One aspartate stands out on the face of this target where the antibody sits: it is the only acidic residue in a patch built mostly from greasy, small and aromatic side chains, with a few lysines around it. The target is the allosteric (dimerisation) domain of a bacterial 2-isopropylmalate synthase, LeuA, an enzyme of leucine biosynthesis. The binder is an antibody Fv, written as VH and VL, and each chain is numbered straight through from its first residue.

Target: MKLSLYQVHAVTEGTDAQATVSVKIEENDRTTVGQSADTDTLVASANAYLNALNKMLIKREKKSLYKNIEHQKIKGGV

Starting binder: VH: QVQLVQSGAELKKPGSSVKVSCKASGYTSSDTYDNWVKQAPGQGLEWIGRIRSYNGKTHYNQDFKDKATLTVDKSTNTAYMELSSLRSEDTAVYYCARIDFFSLDDWGQGTLVTVSS VL: DIQMTQSPSTLSASVGDRVTITCKASENIHIFLSWYQQKPGKAPKLLIYGASSLQTGVPSRFSGSGSGTDFTLTISSLQPDDFATYYCGQLNPSSFTFGQGTKVEVK

The predicted pose of the binder on its target:
Amino acid sequence: MKLSLYQVHAVTEGTDAQATVSVKIEENDRTTVGQSADTDTLVASANAYLNALNKMLIKREKKSLYKNIEHQKIKGGV
Amino acid sequence: QVQLVQSGAELKKPGSSVKVSCKASGYTSSDTYDNWVKQAPGQGLEWIGRIRSYNGKTHYNQDFKDKATLTVDKSTNTAYMELSSLRSEDTAVYYCARIDFFSLDDWGQGTLVTVSS
Amino acid sequence: DIQMTQSPSTLSASVGDRVTITCKASENIHIFLSWYQQKPGKAPKLLIYGASSLQTGVPSRFSGSGSGTDFTLTISSLQPDDFATYYCGQLNPSSFTFGQGTKVEVK
């Protein structure tokens, strides 16, 4: 799993400055993007990463499940 | 490209203070944190604290909260660290560095502060 | 605070050797671990971020692996330029913690 995009966009000065963070991660041919916002850029970054990670884990599980179902169909003919 | 240039070496007496600067150049405007790191002679790296360049908000290592004061001048893209009540154990090289994705990706060249009587 | 423990403290190696340095966190830090190289009289240089991502300009003989609490830096074939001290570091919103360092020196 590899980080491929990290973007931080700050809100304008003068009020409660808020950072919007986008994180893109890659695993093999799969990619996911997580986004978050917080007045603390590091918190926004951590949450954006966790959001992307959670989406990737869901994709990993679905692909594994489909692969296991396909293999079971083949082996079920045994 | 970000380049961090620190002020020159300092020789100080015990009990005095010192202010080290860290000027960023080649930097495109974005929200980031300027971190300060201590390395005593022959020792490892010790984090002092960080300051958010956008709004001046700080977080300190508890061991340094009574020793170091971090400020930033956004108009000149310069971060500052002041060390107060200097003692011999404050003799070290001090680095500034910037965060990108939970890592310190750009470092200043370091500033040697020597405290001797 | 999160403690970072590196091993070994010192490592003697020859050019061409495969070098492995480990870093253990006192609690789960996900992939929020970075590796730094420092040569005498120079500032540290970022090698690996996000546990396994290679920083721009860093030779591909460097690689990082691990997640959670156990992390590894590997140099696949040591070069003369790689004799240095290596640090792991973890950063969270409130703090930053370095390992104590691993000196890689000529055998």
């Amino acid at each position: 799993m590899k980080l491929s995009l990290y973007q931080v966009h700050a809100v304008t000065e003068g009020t409660d400055a808020q950072a919007t963070v986008s994180v893109k991660i890659e695993e093999n041919d799969r990619t996911t993007v997580g986004q978050s916002a917080d007045t603390d850029t590091l918190v926004a970054s951590a949450n954006a990463y966790l959001n992307a990670l959670n989406k990737m884990l869901i994709k990993r599980e679905k692909k594994s499940l489909y692969k296991n179902i396909e293999h079971q169909k083949i082996k079920g003919g045994v | 490209q970000v380049q961090l240039v620190q002020s020159g070496a300092e020789l100080k007496k015990p009990g005095s203070s010192v202010k080290v600067s860290c000027k960023a150049s080649g930097y495109t405007s974005s929200d980031t944190y300027d971190n300060w790191v201590k390395q005593a002679p022959g020792q490892g790296l010790e984090w002092i604290g960080r300051i958010r360049s956008y709004n001046g908000k700080t977080h300190y290592n508890q061991d340094f909260k009574d020793k170091a004061t971090l400020t930033v001048d956004k108009s000149t893209n310069t971060a500052y660290m002041e060390l107060s009540s200097l003692r011999s154990e404050d003799t070290a090289v001090y680095y500034c560095a910037r965060i990108d994705f939970f890592s310190l990706d750009d470092w200043g060249q370091g500033t040697l502060v020597t405290v001797s009587s | 605070d999160i403690q970072m423990t590196q091993s070994p403290s010192t490592l003697s190696a020859s050019v061409g050797d495969r070098v492995t340095i480990t870093c253990k966190a006192s609690e789960n830090i996900h992939i929020f671990l970075s590796w730094y190289q420092q040569k005498p009289g120079k500032a540290p240089k970022l090698l690996i971020y996000g546990a396994s991502s290679l920083q721009t300009g860093v030779p591909s003989r460097f690689s990082g692996s691990g997640s959670g609490t156990d992390f590894t830096l590997t140099i696949s074939s040591l070069q003369p330029d790689d004799f240095a001290t290596y640090y792991c570091g973890q950063l969270n919103p409130s703090s930053f913690t370095f390992g104590q360092g691993t000196k890689v020196e000529v055998k």

The aspartate is D40, in a loop just before a helix that carries T41, L42, S45, A46, Y49 and L50. In the starting binder, VH Y33 hydrogen-bonds to D40 and to the backbone of T41, while VH F101 covers L3 and Y6 on the neighbouring strands. VL F32 lies against A46 and Y49. Both chains have a Y49, so the text says which is meant. Every structure and every effect below is a structure prediction model's own estimate of the interface; no experiment has confirmed any of it. The starting binder is the first incumbent.

Introducing VH D31N/R50G/Y54Q into the binder is predicted to lower its affinity for the target, so the incumbent stays. D31, in CDR-H1, grazes V8, A10, A19 and T41. R50, in CDR-H2, only touches L42, and Y54 in the same loop hydrogen-bonds to the backbone of T12 and rests on A17. The mutant's new side chains have no reliable placement. One plausible cost is at R50, since glycine has no side chain to reach the target.

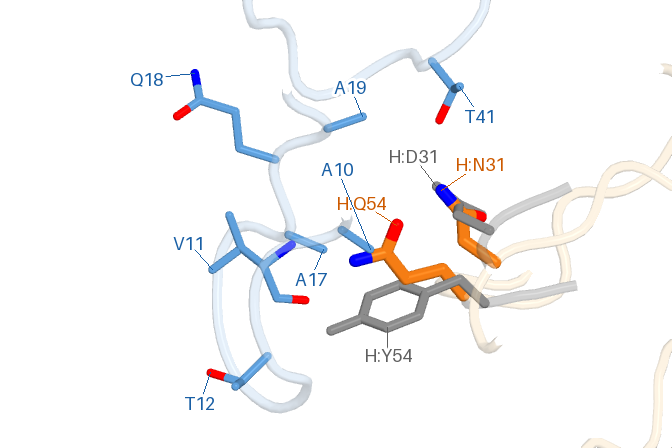
VH Y54Q and D31N (orange; old side chains gray) laid onto the earlier pose, near target residues T12, A17 and T41 (blue). Only one of the repeated predictions is pictured each time, with dashes for its possible hydrogen bonds; only those that persist from model to model count as bonds in the text.

Per the model, binding after VL H30R, relative to the incumbent, moves neither up nor down, and the substitution is not carried forward. H30 sits in CDR-L1 and makes only light contact with L50 on the target helix. The arginine is not placed confidently. A position with so little contact probably has little to lose, even when a longer, charged side chain arrives.

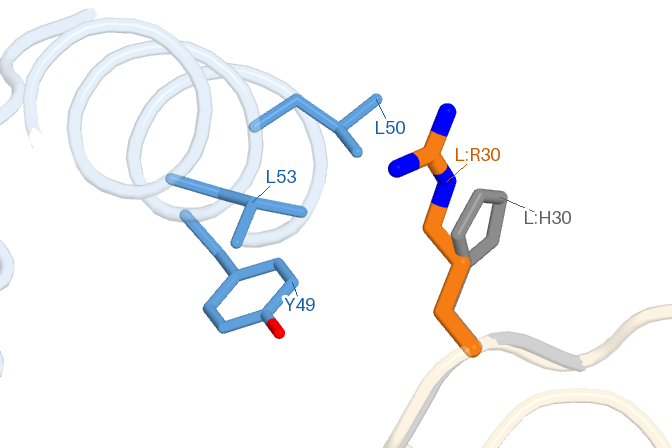
VL H30R laid onto the earlier pose, with target residues Y49, L50 and L53.

It seems that the VH D100G/F102I/VL S53F mutant binds the target more strongly than the incumbent, by the model's estimate, and it becomes the new incumbent. In CDR-H3, D100 rests on Y6, and the glycine keeps only a trace of that contact. F102 covers L42, S45 and A46; I102 lies on target Y49 instead. In CDR-L2, S53 grazes K2 and L3, whereas F53 spreads over M1, K2, L3, I25 and Y49. The pose shifts too, with VH R52 gaining a hydrogen bond to T41 and VH F101 reaching V23 and S45. The large aromatic at VL 53 may suit this greasy corner, but three substitutions share the result.

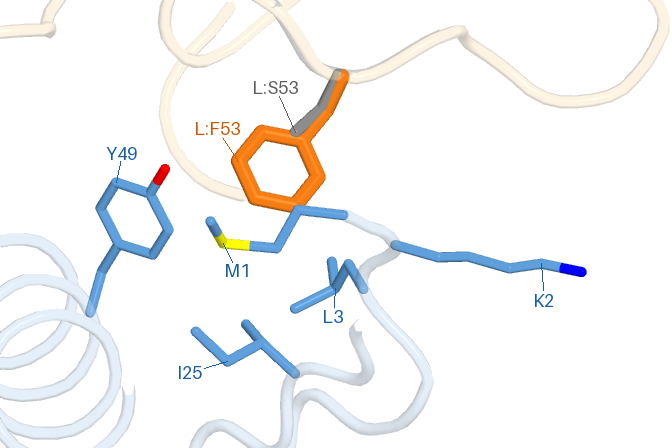
VL S53F, with the old binder laid onto the new pose, beside target residues M1, K2, L3, I25 and Y49.

The model suggests that VH Y33F/Y54K/I99L leaves affinity for the target far lower than before, and the incumbent stays. Y33, in CDR-H1, holds D40 and the T41 backbone by hydrogen bonds and also covers L42. Y54 now hydrogen-bonds to the backbone of G14, and I99 in CDR-H3 rests on L42. None of the replacements is placed with confidence. Phenylalanine lacks the tyrosine hydroxyl, so loss of the polar hold on D40 is a likely contributor, though not an isolated one.

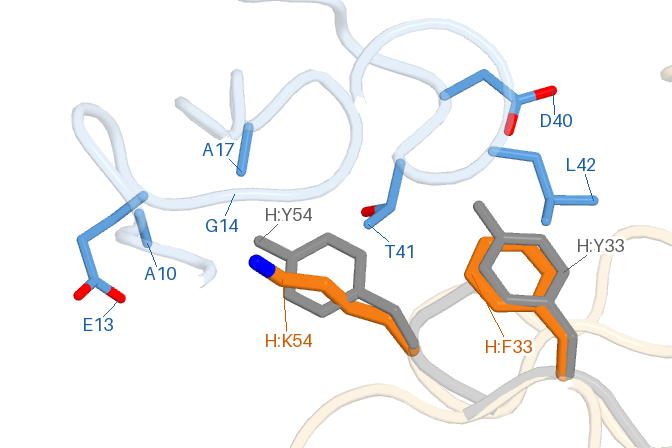
VH Y33F and Y54K laid onto the earlier pose, near target residues G14, D40, T41 and L42.

Introducing VH Y33F/Y54L/F101L is predicted to lower affinity for the target by a large margin; the incumbent is kept. The same two tyrosines change, this time along with F101 in CDR-H3, which reaches L3, Y6, V23, S45 and target Y49. The model offers no dependable position for the new side chains. Leucine is greasy but has no ring, so it may not fill the space phenylalanine occupies among these residues. The three losses cannot be told apart.

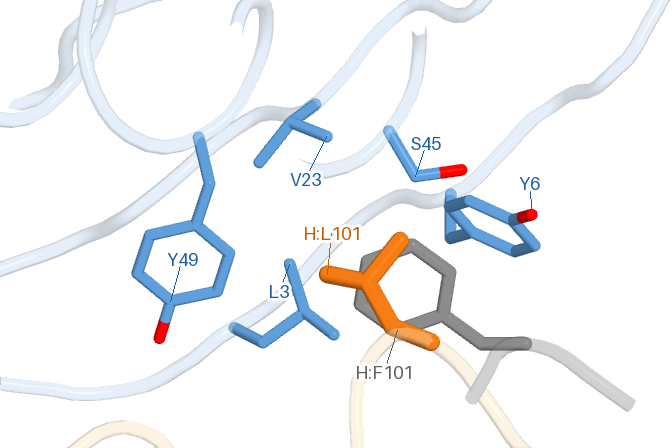
VH F101L among target residues L3, Y6, V23, S45 and Y49.

Per the model, binding after VH Y33F/G100D/VL F53R, relative to the incumbent, moves sharply downward, and nothing is carried forward. Y33 again gives up its hydroxyl. G100 returns to the original aspartate beside Y6, and F53 becomes a charged arginine where the phenylalanine covers M1, K2, L3, I25 and target Y49. The mutant's side chains are not placed reliably. Putting a positive charge next to K2 is a plausible part of the penalty, but the combination hides each share.

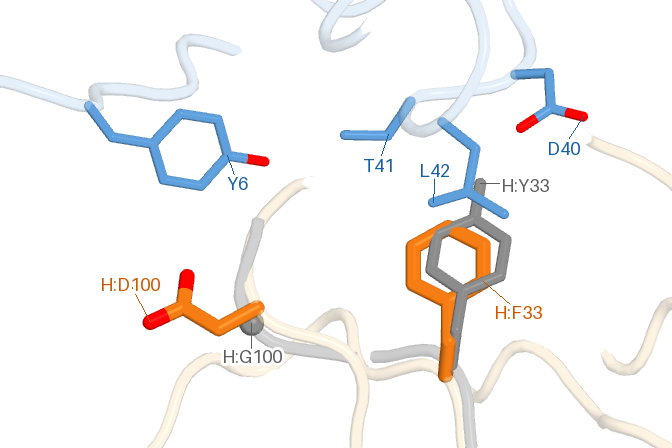
VH Y33F and G100D laid onto the earlier pose, with target residues Y6, D40, T41 and L42.

It seems that the VH R50L/F101L/VL G50K mutant binds the target far less strongly than the incumbent, as predicted, so the incumbent stays. VH R50 has slight contact with L42, and VL G50, in CDR-L2, has slight contact with target Y49. F101 has by far the widest contact of the three. No confident arrangement exists for the replacements. Losing the aromatic ring at F101 is again a reasonable suspect, with the other two substitutions unresolved.

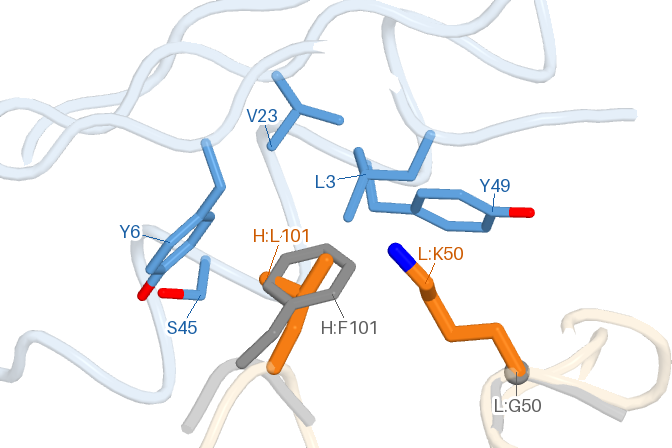
VH F101L and VL G50K near target residues L3, Y6, V23, S45 and Y49.

The model suggests that VH Y33F/R52Y/Y54K leaves affinity for the target lower than before, and the incumbent is retained. R52, in CDR-H2, hydrogen-bonds to the backbone of T39 and to T41, next to the bonds Y33 makes with D40 and T41. Y54 keeps to the G14 and T15 loop. The new contacts cannot be read with confidence. Two of the substitutions touch the polar edge around D40, and removing the Y33 hydroxyl probably weakens it.

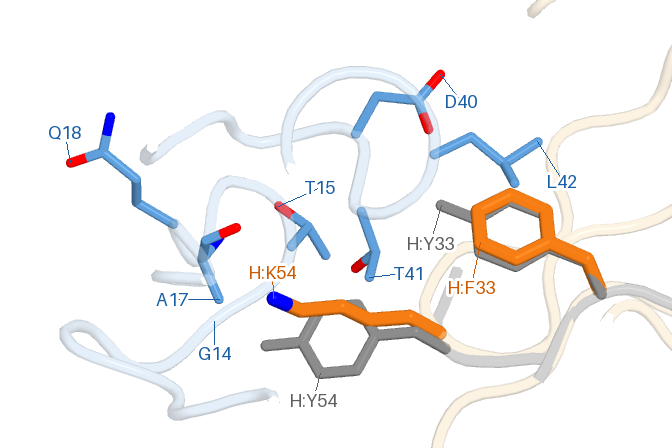
VH Y33F and Y54K laid onto the earlier pose, with target residues G14, T15, A17, D40 and T41.

Introducing VL I31G into the binder is predicted to raise its affinity for the target, and this mutant becomes the incumbent. I31, in CDR-L1, lies against target Y49; the glycine makes no lasting contact there. The pose shifts, and the neighbouring VL H30 now rests on L50. A direct contact is lost, yet the predicted result improves. Perhaps removing the bulky side chain lets the loop settle better.

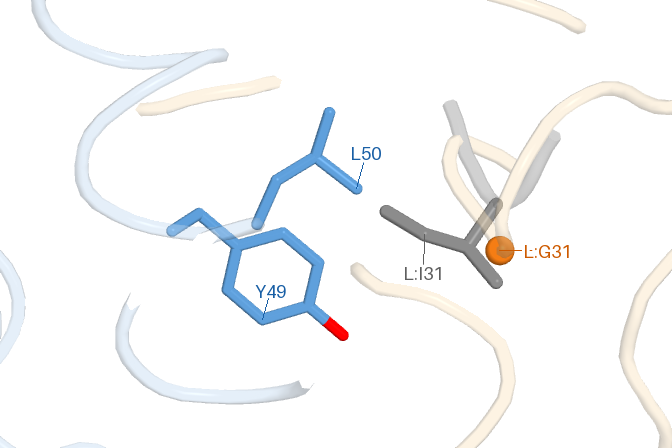
VL I31G beside target residues Y49 and L50.

Per the model, binding after VH R52S/F101T/VL F53V, relative to the incumbent, moves far downward, and the incumbent stays. R52 provides hydrogen bonds at T39 and T41, F101 fills the area between L3, Y6, V23, S45 and target Y49, and F53 covers the M1 to L3 strand end, I25 and target Y49. None of the three replacements has a trustworthy placement. All are smaller than what they replace, so lost reach is a fair inference for the group, not for any one of them.

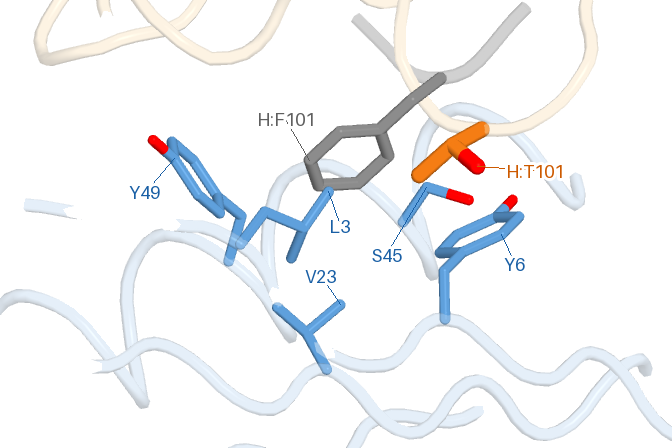
VH F101T among target residues L3, Y6, V23, S45 and Y49.

It seems that the VL P93T mutant binds the target about as strongly as the incumbent, according to the prediction, and the incumbent is left unchanged. P93 is in CDR-L3 and rests on V43. The threonine does the same, although VL H30 loses its contact with L50. The two side chains are similar in size, which may be why the exchange matters so little.

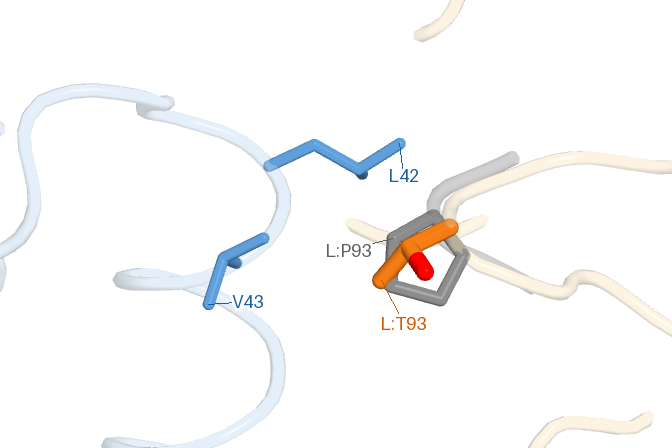
VL P93T near target residues L42 and V43.

The model suggests that VL F53S leaves affinity for the target lower than before, so it is not adopted. This substitution stands alone, so it tests F53 directly. The phenylalanine covers M1, K2, L3, I25 and target Y49; the serine keeps only a hydrogen bond to the backbone of M1. One polar contact apparently does not make up for the lost aromatic surface.

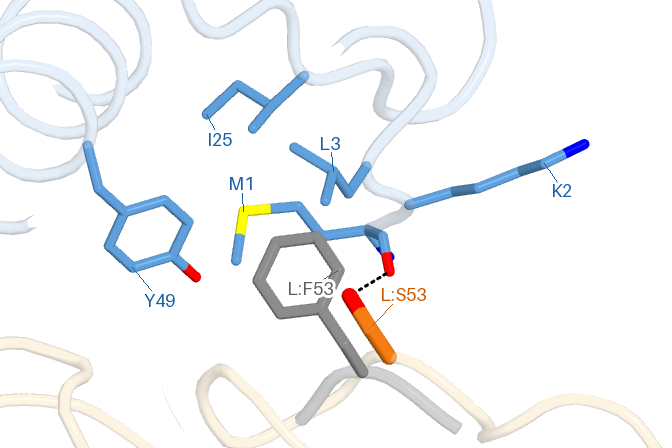
VL F53S with target residues M1, K2, L3, I25 and Y49.

Introducing VH Y54K/VL H30Y/F53R is predicted to lower affinity for the target, and the incumbent remains. In this pose VH Y54 only grazes G14, T15 and A17, and the lysine does likewise. VL Y30 rests on L50 just as H30 does. The visible change is at VL 53: arginine hydrogen-bonds to the backbone of L3 and lies on L3, but no longer covers M1, K2, I25 or target Y49. Swapping a greasy ring for a charged chain probably suits this area poorly, though the other substitutions may add to the loss.

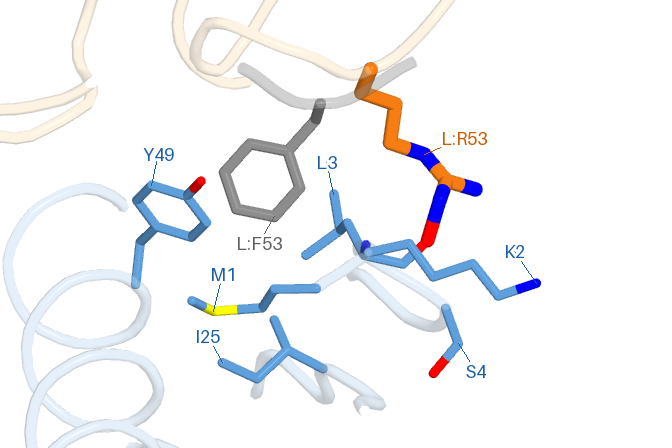
VL F53R beside target residues M1, K2, L3, I25 and Y49.

Per the model, binding after VH S30T/VL H30R/G50Q, relative to the incumbent, moves upward, and the mutant is carried forward. VH 30, in CDR-H1, has no lasting target contact before or after. VL R30 stays on L50, as the histidine did. VL G50 has a hydrogen bond from its own backbone to target Y49; glutamine replaces that with side-chain contact on the same tyrosine. VH I102 moves from target Y49 to S45 and A46, while VH F101 loses S45. The larger glutamine may cover target Y49 better than glycine does, but its share is not isolated.

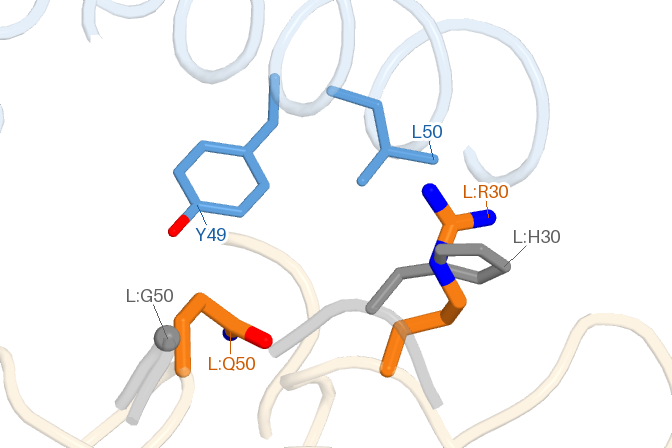
VL H30R and G50Q near target residues Y49 and L50.

It seems that the VH T32S/G56D/VL P93S mutant binds the target more strongly than the incumbent, by prediction, and it takes over as incumbent. VH T32 (CDR-H1) and G56 (CDR-H2) have no steady contact, and neither do their replacements. VL P93 gives up V43, and the small serine only skims D40, I74 and V78. The pose shifts; VL F53 gains I25 and VL R30 leaves L50. These modest exchanges do not clearly explain the gain.

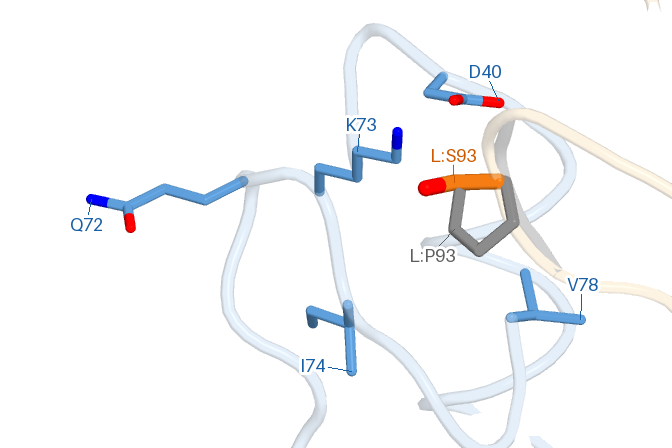
VL P93S, with the old binder laid onto the new pose, near target residues D40, I74 and V78.

The model suggests that VH Y54P/VL F32L/N92S leaves affinity for the target far lower than before, and the incumbent stays. VH Y54 rests on A17, a contact proline does not make. VL F32, in CDR-L1, covers A46, target Y49, L50, I69 and G77; leucine holds only target Y49 and L50. VL N92, in CDR-L3, grazes I74, G77 and V78, while serine just touches L42. The smaller, ringless leucine probably leaves part of the surface uncovered, but the three effects remain mixed.

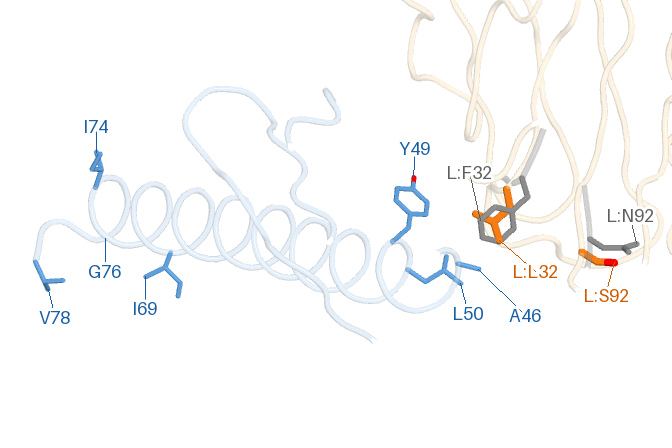
VL F32L and N92S with target residues A46, Y49, L50, I69, I74 and V78.

Introducing VL S93Y into the binder is predicted to lower its affinity for the target, and the incumbent is kept. Serine has only faint contact with D40, I74 and V78. Tyrosine lies on V43, the pose shifts, and VH R50 comes to rest on L42. Contact is gained, so the contacts do not explain the drop; the bulk of tyrosine may disturb a better arrangement.

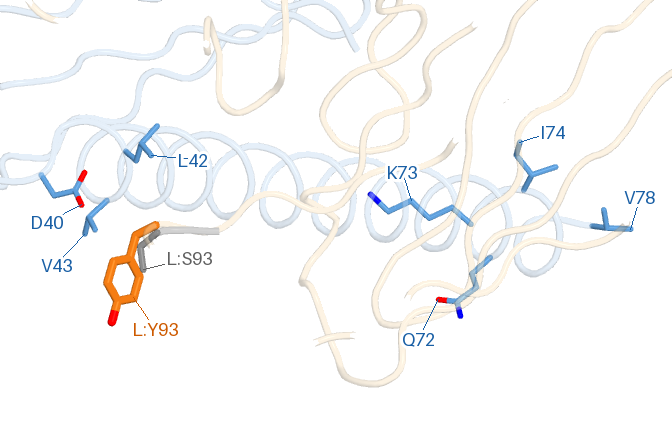
VL S93Y near target residues D40, L42, V43, I74 and V78.

Per the model, binding after VH F101M/VL Q90Y/S93K, relative to the incumbent, moves far downward, and the incumbent stands. F101 covers L3, Y6, V23 and target Y49. VL Q90, in CDR-L3, grazes G76 and G77, beside the lightly placed S93. The replacements have no dependable pose. Methionine is greasy but not aromatic, so it may be a poor stand-in for F101; the other two substitutions could also contribute.

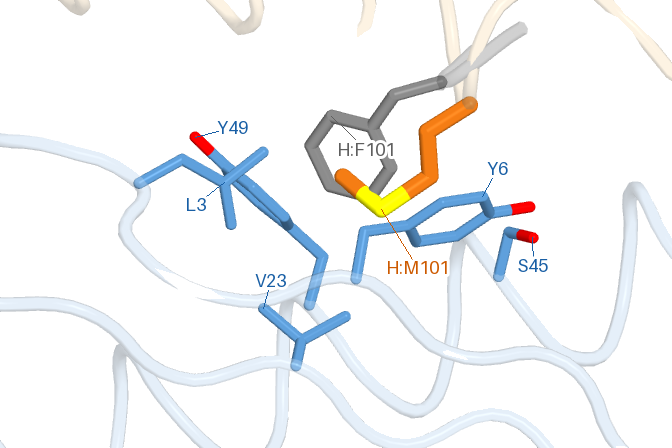
VH F101M with target residues L3, Y6, V23, S45 and Y49.

The overall best is therefore the mutant that brought in VH T32S/G56D/VL P93S, on top of the substitutions adopted earlier. It is predicted to bind far more strongly than the starting binder, with moderate confidence in its interface.

Final binder: VH: QVQLVQSGAELKKPGSSVKVSCKASGYTSTDSYDNWVKQAPGQGLEWIGRIRSYNDKTHYNQDFKDKATLTVDKSTNTAYMELSSLRSEDTAVYYCARIGFISLDDWGQGTLVTVSS VL: DIQMTQSPSTLSASVGDRVTITCKASENIRGFLSWYQQKPGKAPKLLIYQASFLQTGVPSRFSGSGSGTDFTLTISSLQPDDFATYYCGQLNSSSFTFGQGTKVEVK

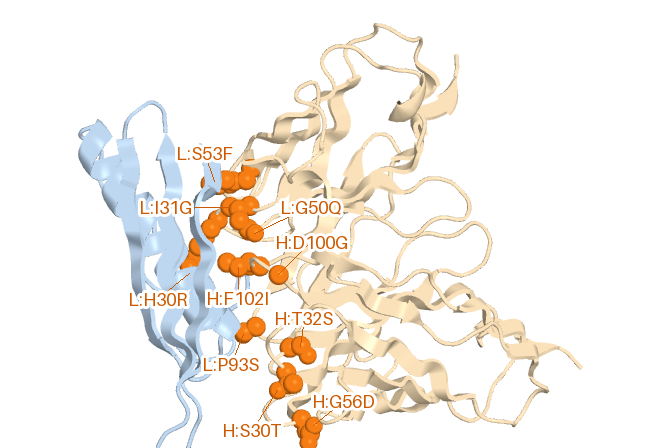
The whole final complex, target pale blue and binder pale orange, with side chains that differ from the start as orange spheres.

The predictions favor a binder that treats this target as a greasy, aromatic surface with one polar edge. At that edge, VH Y33 and R52 hydrogen-bond around T39, D40 and T41. Keeping a tyrosine hydroxyl at VH 33 and a long polar chain at VH 52 looks sensible, although both were changed only in company.

In the centre, VH 101 favors phenylalanine against L3, Y6, V23 and target Y49. Leucine, threonine and methionine all appear in strongly weakened predictions, never alone. VL 53 is the clearest case: phenylalanine over M1, K2, L3, I25 and target Y49 is favored over serine in a direct comparison, and arginine and valine occur only in losing combinations. VL F32 also looks worth keeping for its broad contact, with less certainty.

Small residues suit some places. Glycine at VL 31 is favored over isoleucine on its own. At VL 93, serine is favored over tyrosine, while proline and threonine come out level. VL 30 seems tolerant, and VL 50 accepts glutamine within a favorable combination. What to avoid is trimming the aromatic anchors, placing charge at VL 53, or adding bulk at VL 93 merely to gain contact.